# Side-chain swaps in a nanobody against riboflavin kinase

The target was riboflavin kinase, the enzyme that phosphorylates riboflavin to make flavin mononucleotide. The site combined a helical stretch, strand residues rich in arginine, and loops with exposed aromatic rings. The binder was a 121-residue nanobody, whose three variable loops are called CDR1, CDR2 and CDR3.

Target sequence: MLSGSWPTHGEVGHHDYGDVRYLIWVVPYRGGVGVAEFMEFTGLVASGLGRAHVFMAQDHYQNQFKPLLGSGAWPGTLNIELDDSAHDAWQAIRIASGLPAESTNITCDAEMFRIDGFEREGRSFGGATAMLATLYVGDGLSESVAVLLPDLTRHKDVMELISSRFLREALGLTDGDSVRVVVS

Starting nanobody: QVQLVESGGGLVQAGGSLRLSCAASGFTEPIWLMWWYRQAPGKEREWVAAISISGGNTWYADSVKGRFTISRDNAKNTVYLQMNSLKPEDTAVYYCNVPVLGGGELVKEYWGQGTQVTVSA

Structure prediction before any mutation:
Amino acid sequence: MLSGSWPTHGEVGHHDYGDVRYLIWVVPYRGGVGVAEFMEFTGLVASGLGRAHVFMAQDHYQNQFKPLLGSGAWPGTLNIELDDSAHDAWQAIRIASGLPAESTNITCDAEMFRIDGFEREGRSFGGATAMLATLYVGDGLSESVAVLLPDLTRHKDVMELISSRFLREALGLTDGDSVRVVVS
Amino acid sequence: QVQLVESGGGLVQAGGSLRLSCAASGFTEPIWLMWWYRQAPGKEREWVAAISISGGNTWYADSVKGRFTISRDNAKNTVYLQMNSLKPEDTAVYYCNVPVLGGGELVKEYWGQGTQVTVSA
Repeated sequence: MLSGSWPTHGEVGHHDYGDVRYLIWVVPYRGGVGVAEFMEFTGLVASGLGRAHVFMAQDHYQNQFKPLLGSGAWPGTLNIELDDSAHDAWQAIRIASGLPAESTNITCDAEMFRIDGFEREGRSFGGATAMLATLYVGDGLSESVAVLLPDLTRHKDVMELISSRFLREALGLTDGDSVRVVVS
Repeated sequence: QVQLVESGGGLVQAGGSLRLSCAASGFTEPIWLMWWYRQAPGKEREWVAAISISGGNTWYADSVKGRFTISRDNAKNTVYLQMNSLKPEDTAVYYCNVPVLGGGELVKEYWGQGTQVTVSA
């Protein structure tokens, strides 16, 4: 996932597995009190290139992750390959995060948190947008996480999750496992 | 030129303690993160603990949390793993790992040769 000013070329693999359904809840009322919009994503656990370890370990990022997660983040991401049916919902998140995106009729109202970038020893390290979410695995397993969307991401349909725990270990996950993420 | 040298492994009875060391030398890039991994026979290599050198942040695998403590001595460029309350399932070769940034935002990983820890029932 993360590298330099975040990702470099070729950092993401795609899985050919598993198209799963996505649920999108749309706030039906704009001018007053309404049901809060949330988004549900399903996808498959995928391997990245392992670059997040170095970048996320830095104090500047960790100090910003602590208020979001309650503790420091395990220095790495869990990558989720989203299928094509999630494209419009994911574009909505990208638009709300200020990233280049295709148009979509879906509106994202998720609360977003800023992770500021910095410079260190001649290298520039970019910022990101984070959103709180819950990761579900099968029946009964879940973990509070954050979606991390780096400003300079080269991923198109890969959702990157961070947690204070190593999620693969905590939830018994391996590549190709189906998971569900509900962005709040 | 880059070297990671683990030491401190050995045979110990369950409930005992060992302290592993990993000395790093020859690095030209900054070291921001150091890891301990382990590999039991027939198993995949798994992470054990990590430490952020500049910030003092530490992380532990669930299986070792509360029993193992990672620490550092930056003056000696050395990381330690204090292993208490050892169990037979901790038997493995323990490896030190250092990822660094190479040119062009590539991550280059260095591994030590490992030190054997054997915990008898």

Residues are numbered sequentially along each chain, without an antibody numbering scheme. Every structure and binding outcome here came from computation, and none from measurement.

In the starting model, the binder's W32 and L33 lay against the target's helical stretch, and its W35, W47 and W59 gathered around the target's W74 and P75. CDR2 hydrogen-bonded to the target's D59, while CDR3 covered its V54 and F55. Each variant was built on, and compared with, the best design so far, called the template.

## P99→S

With P99→S, the binder was predicted to bind the target more tightly. In CDR3, proline had rested against the target's V54, which serine only grazed, but the backbone of the binder's L101 gained a hydrogen bond to the target's R123. Proline restricts backbone geometry, so removing it may have let the loop settle more favorably. This variant became the template.

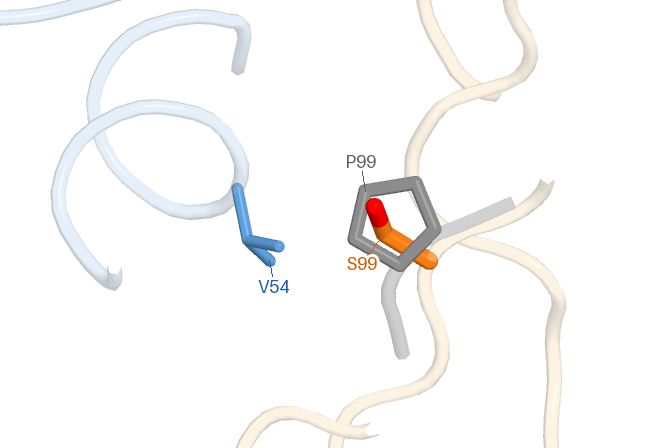
P99→S beside the target's V54, with the old side chain in gray, the new one in orange and target residues in blue. In every panel, a dashed line is a polar contact in that particular model; the text counts only contacts that most of the models share.

## W35→N/E105→L

With W35→N/E105→L applied, predicted binding was greatly reduced. The CDR1 tryptophan had lain against the target's H53, W74 and P75, whereas asparagine kept no stable contact. In CDR3, glutamate had only brushed the target, and leucine now met its F125. Losing a broad aromatic surface was a plausible cost, although the paired swaps could not be judged separately. Neither was kept.

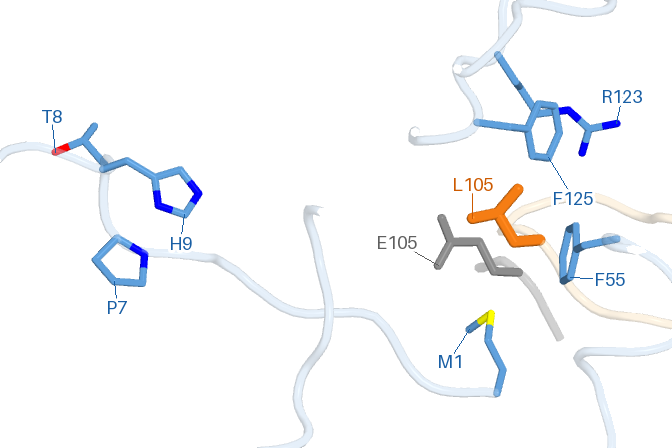
E105→L, with target residues including T8, F55, R123 and F125.

## V107→R

Following V107→R, the target was expected to be bound far worse than by the template. This CDR3 valine had sat against the target's R51 and V54. Arginine kept those neighbors, reached H53 and G50, and hydrogen-bonded to the G50 backbone. It also put a positive charge beside the target's R51, which may have outweighed the added contact. Valine stayed.

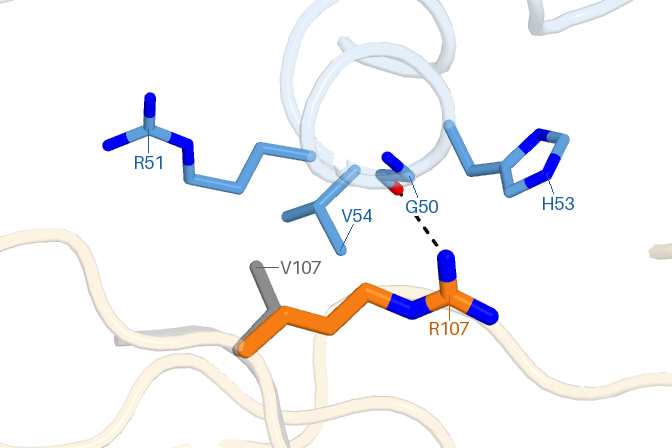
V107→R, with the target's G50, R51, H53 and V54.

## W59→Q/E105→I

With W59→Q/E105→I, the binder was predicted to hold the target much less tightly. The CDR2 tryptophan had covered the target's A57, Q62, W74 and P75 and hydrogen-bonded to the A73 backbone, while the binder's E105 had been marginal. The variant could not be placed reliably on the target, so its contacts were unknown. Glutamine cannot reproduce an indole's flat surface, but the isoleucine may also have contributed. Both swaps were dropped.

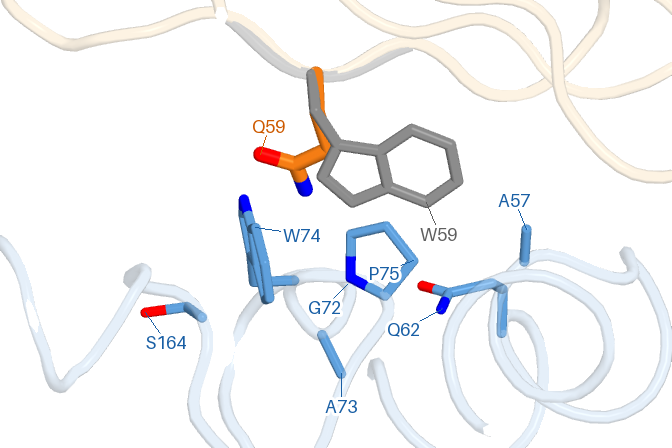
W59→Q, overlaid on the earlier design's pose, with target residues including A57, Q62, A73, W74 and P75.

## N57→R

With N57→R applied, modelled binding fell sharply. The CDR2 asparagine had hydrogen-bonded to the target's D59 and leaned on its Q62. Arginine kept the Q62 contact, formed a salt bridge with D59 and hydrogen-bonded to N63, but the binder's S54 lost its own bond to D59. The long side chain may have fitted poorly among short polar groups, despite its complementary charge. The template was unchanged.

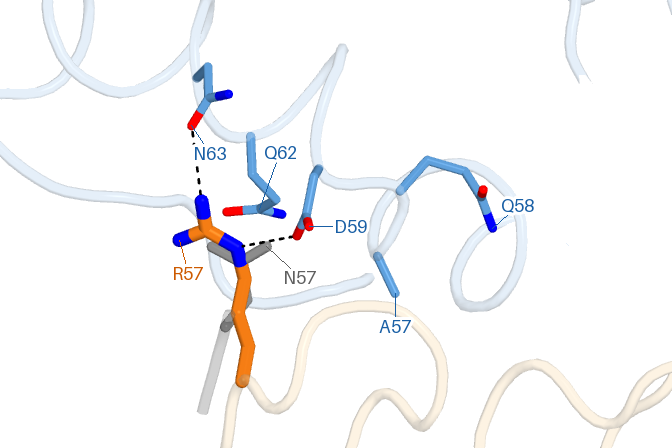
N57→R, with the target's A57, Q58, D59, Q62 and N63.

## L101→I

Following L101→I, the target was expected to be bound about as well as by the template. In CDR3, leucine had nestled against the target's F55, R123 and F125, with a backbone hydrogen bond to R123. Isoleucine preserved all of this and added V54, while the backbone of the binder's W32 gained a bond to the target's Q58. The patch apparently accepted either aliphatic shape. With no clear gain, leucine was retained.

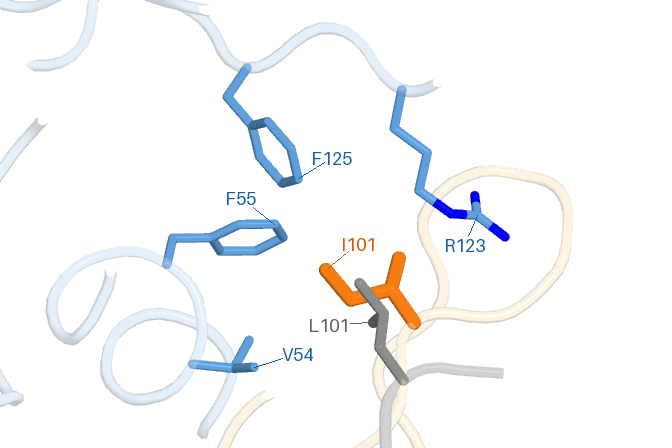
L101→I, with the target's V54, F55, R123 and F125.

## L101→R

With L101→R, the binder was computed to bind far less tightly. Leucine's contacts with the target's F55, R123 and F125 gave way to a model with no dependable binding arrangement. A positive charge was probably ill suited to a largely nonpolar patch bordered by the target's own arginine. The swap was discarded.

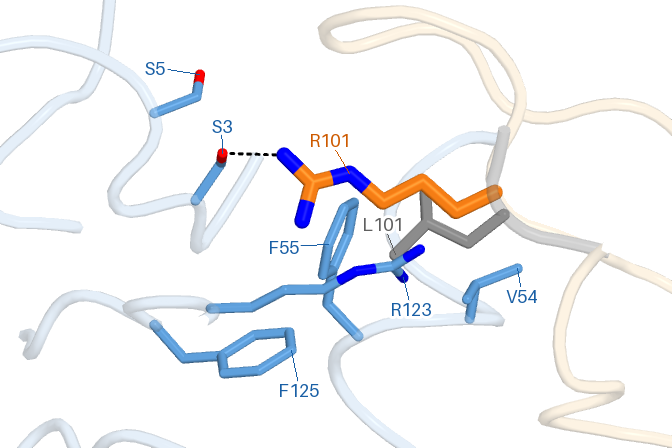
L101→R, with target residues including V54, F55, R123 and F125.

## L101→A

With L101→A applied, predicted binding was reduced. Alanine still touched the target's F55, but lost leucine's contacts with R123 and F125 and the backbone hydrogen bond. The binder's W32 also came to rest on the target's F55, evidently without making up the difference. Nonpolar character alone seemed insufficient without the reach to span the patch, and leucine remained.

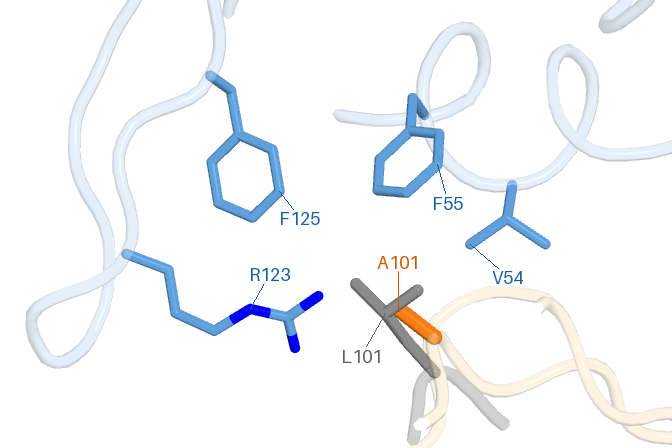
L101→A, with the target's V54, F55, R123 and F125.

## S52→N

Following S52→N, the target was expected to be bound better than by the template. This CDR2 serine had scarcely reached the target's A57 and D59. Asparagine lay against A57 and hydrogen-bonded to both its backbone and D59. Its slightly longer side chain probably brought an amide within range of these partners. Elsewhere, the binder's D62 no longer sat close to the like-charged target residue E169. The variant became the template.

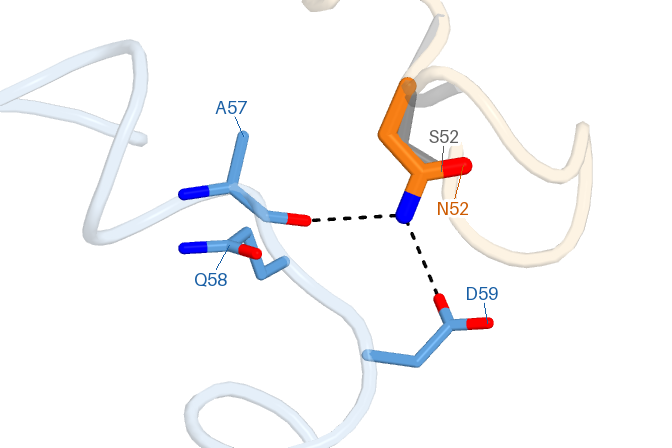
S52→N, with the target's A57, Q58 and D59.

## E105→V

With E105→V, the binder was predicted to bind less tightly. Glutamate had only skimmed the target's F55, and valine made firmer contact with it. That apparent gain did not explain the decline. The result also cautioned against blaming the earlier paired losses entirely on the tryptophan swaps, since both variants had made binder position 105 nonpolar. Glutamate was kept.

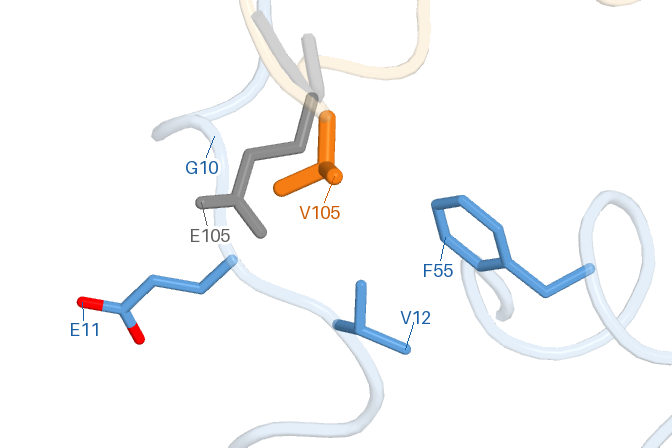
E105→V, with the old binder overlaid on the new pose, beside the target's G10, E11, V12 and F55.

## I53→S/G104→D

With I53→S/G104→D applied, modelled binding was enhanced. In CDR2, serine hydrogen-bonded to the target's R120, which isoleucine had hardly touched. In CDR3, glycine's backbone bond to the target's R123 disappeared, and aspartate found no lasting partner.

CDR1 also rearranged: the binder's W32 left the target's V54, Q58 and R120, while its I31 settled against Q58, R120 and F125. The new hydrogen bond or this repacking may have helped, but neither swap was tested alone. Both entered the template.

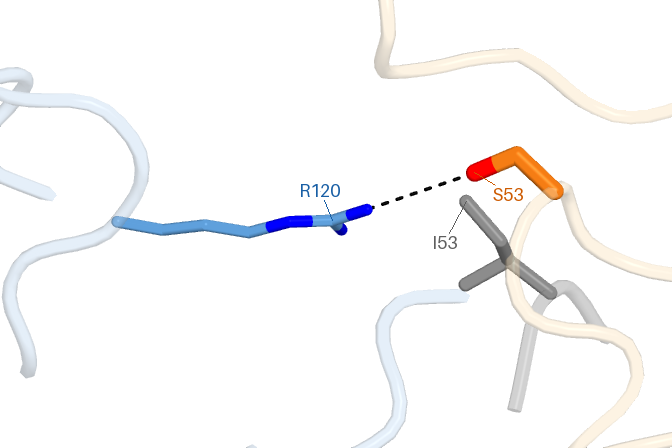
I53→S beside the target's R120.

## S99→D/L101→F

Following S99→D/L101→F, the target was expected to be bound much worse than by the template. By this stage, the binder's S99 touched and hydrogen-bonded to the target's H53. Aspartate kept the bond but leaned on V54 instead. Phenylalanine retained leucine's contacts with the target's F55 and R123 but missed F125.

The binder shifted as a whole. Its E105 gained a salt bridge to the target's R51, but its P30 left E121 and its I31 left Q58 and R120. Either the added charge or the larger ring could have displaced it. Neither swap was carried forward.

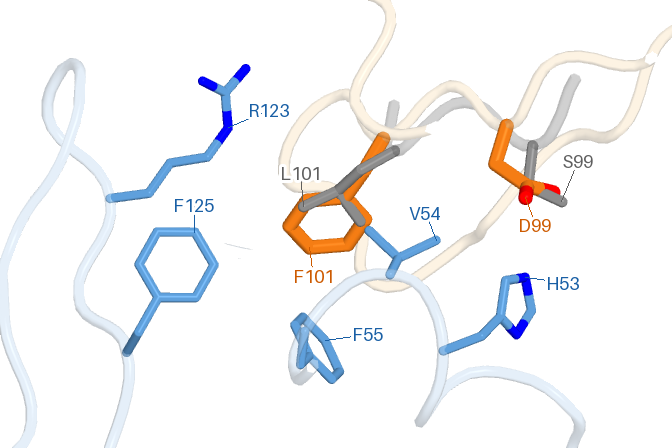
S99→D/L101→F, with the target's H53, V54, F55, R123 and F125.

## N52→H/G103→K

With N52→H/G103→K, the binder was computed to bind much less tightly. Histidine touched the target's A57 and Q58 but lacked asparagine's hydrogen bonds to the A57 backbone and D59. In CDR3, lysine, like glycine, only brushed the target's R123. The binder's W32 displaced I31 from the target's Q58 and R120, and its P30 lost E121. The missing bonds offered one explanation, and a positive charge near R123 another. The pair was rejected.

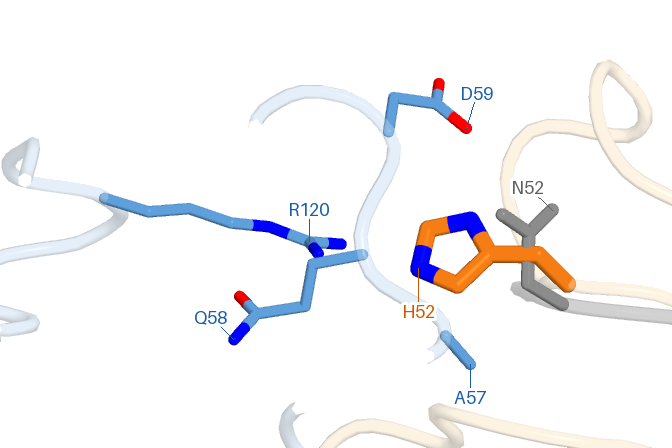
N52→H, with the target's A57, Q58, D59 and R120.

## L33→W

With L33→W applied, predicted binding was strongly reduced. The CDR1 leucine had fitted among the target's H53, V54, A57 and P75. Tryptophan kept V54 and A57 and reached Q58, but lost H53 and P75. The binder's I31 and S99 also lost packing, although its N57 gained a hydrogen bond to the target's K66. The indole was probably too bulky for this space, and leucine stayed.

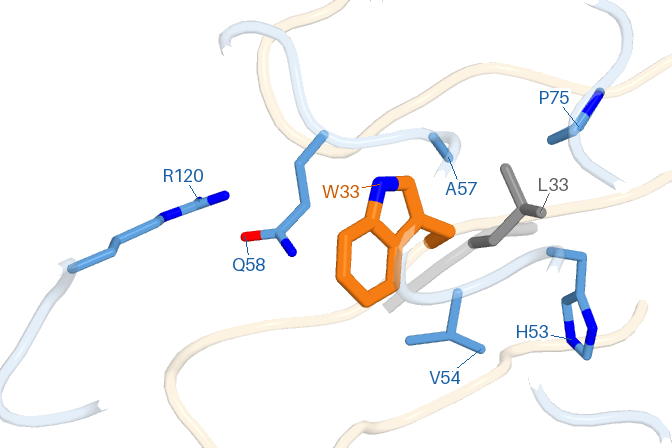
L33→W, with the target's H53, V54, A57, Q58, P75 and R120.

## N57→R on the later template

Following N57→R, the target was again expected to be bound worse than by the template, though the drop was smaller. Arginine kept the contact with the target's Q62, but traded asparagine's bond to D59 for one to the S71 backbone. Since arginine lost ground both with and without a salt bridge, the position seemed to prefer the shorter amide. Asparagine was retained.

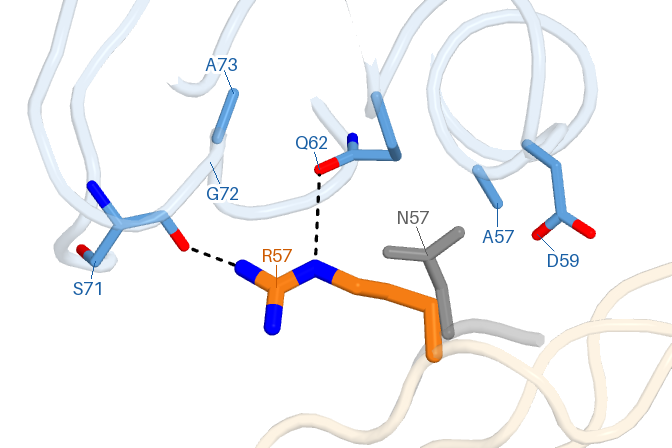
N57→R, with the target's A57, D59, Q62, S71, G72 and A73.

## The resulting design

The best design carried S52→N/I53→S/P99→S/G104→D. It was predicted to bind far better than the starting nanobody, with a confidently modelled interface.

Final nanobody: QVQLVESGGGLVQAGGSLRLSCAASGFTEPIWLMWWYRQAPGKEREWVAAINSSGGNTWYADSVKGRFTISRDNAKNTVYLQMNSLKPEDTAVYYCNVSVLGGDELVKEYWGQGTQVTVSA

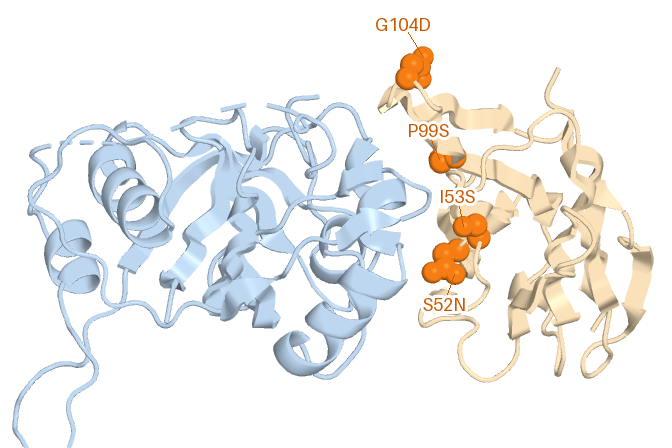
The final complex, with the target in pale blue, the binder in pale orange and side chains that differ from the start as orange spheres.

## What this target wants from a binder

The predictions favored moderately sized aliphatic side chains on the target's helical stretch and the adjoining aromatic patch. These were leucine at binder position 33, valine at 107, and leucine or isoleucine at 101, spanning the target's F55, R123 and F125. The binder's W35, W47 and W59 covered the target's W74 and P75 region, although no variant isolated their individual contributions.

At the polar parts of the site, the predictions favored short hydrogen-bonding groups. The binder's N52, S54 and N57 converged on the target's D59, and its S99 met the target's H53. Its S53 bonded to the target's R120, but improved the prediction only as part of a pair with D104.

The predictions argued against arginine at binder positions 57, 101 and 107, tryptophan at 33, alanine at 101 and valine at 105. Across the site, they favored side chains that fitted the available space and preserved neighboring interactions over those that merely added contact.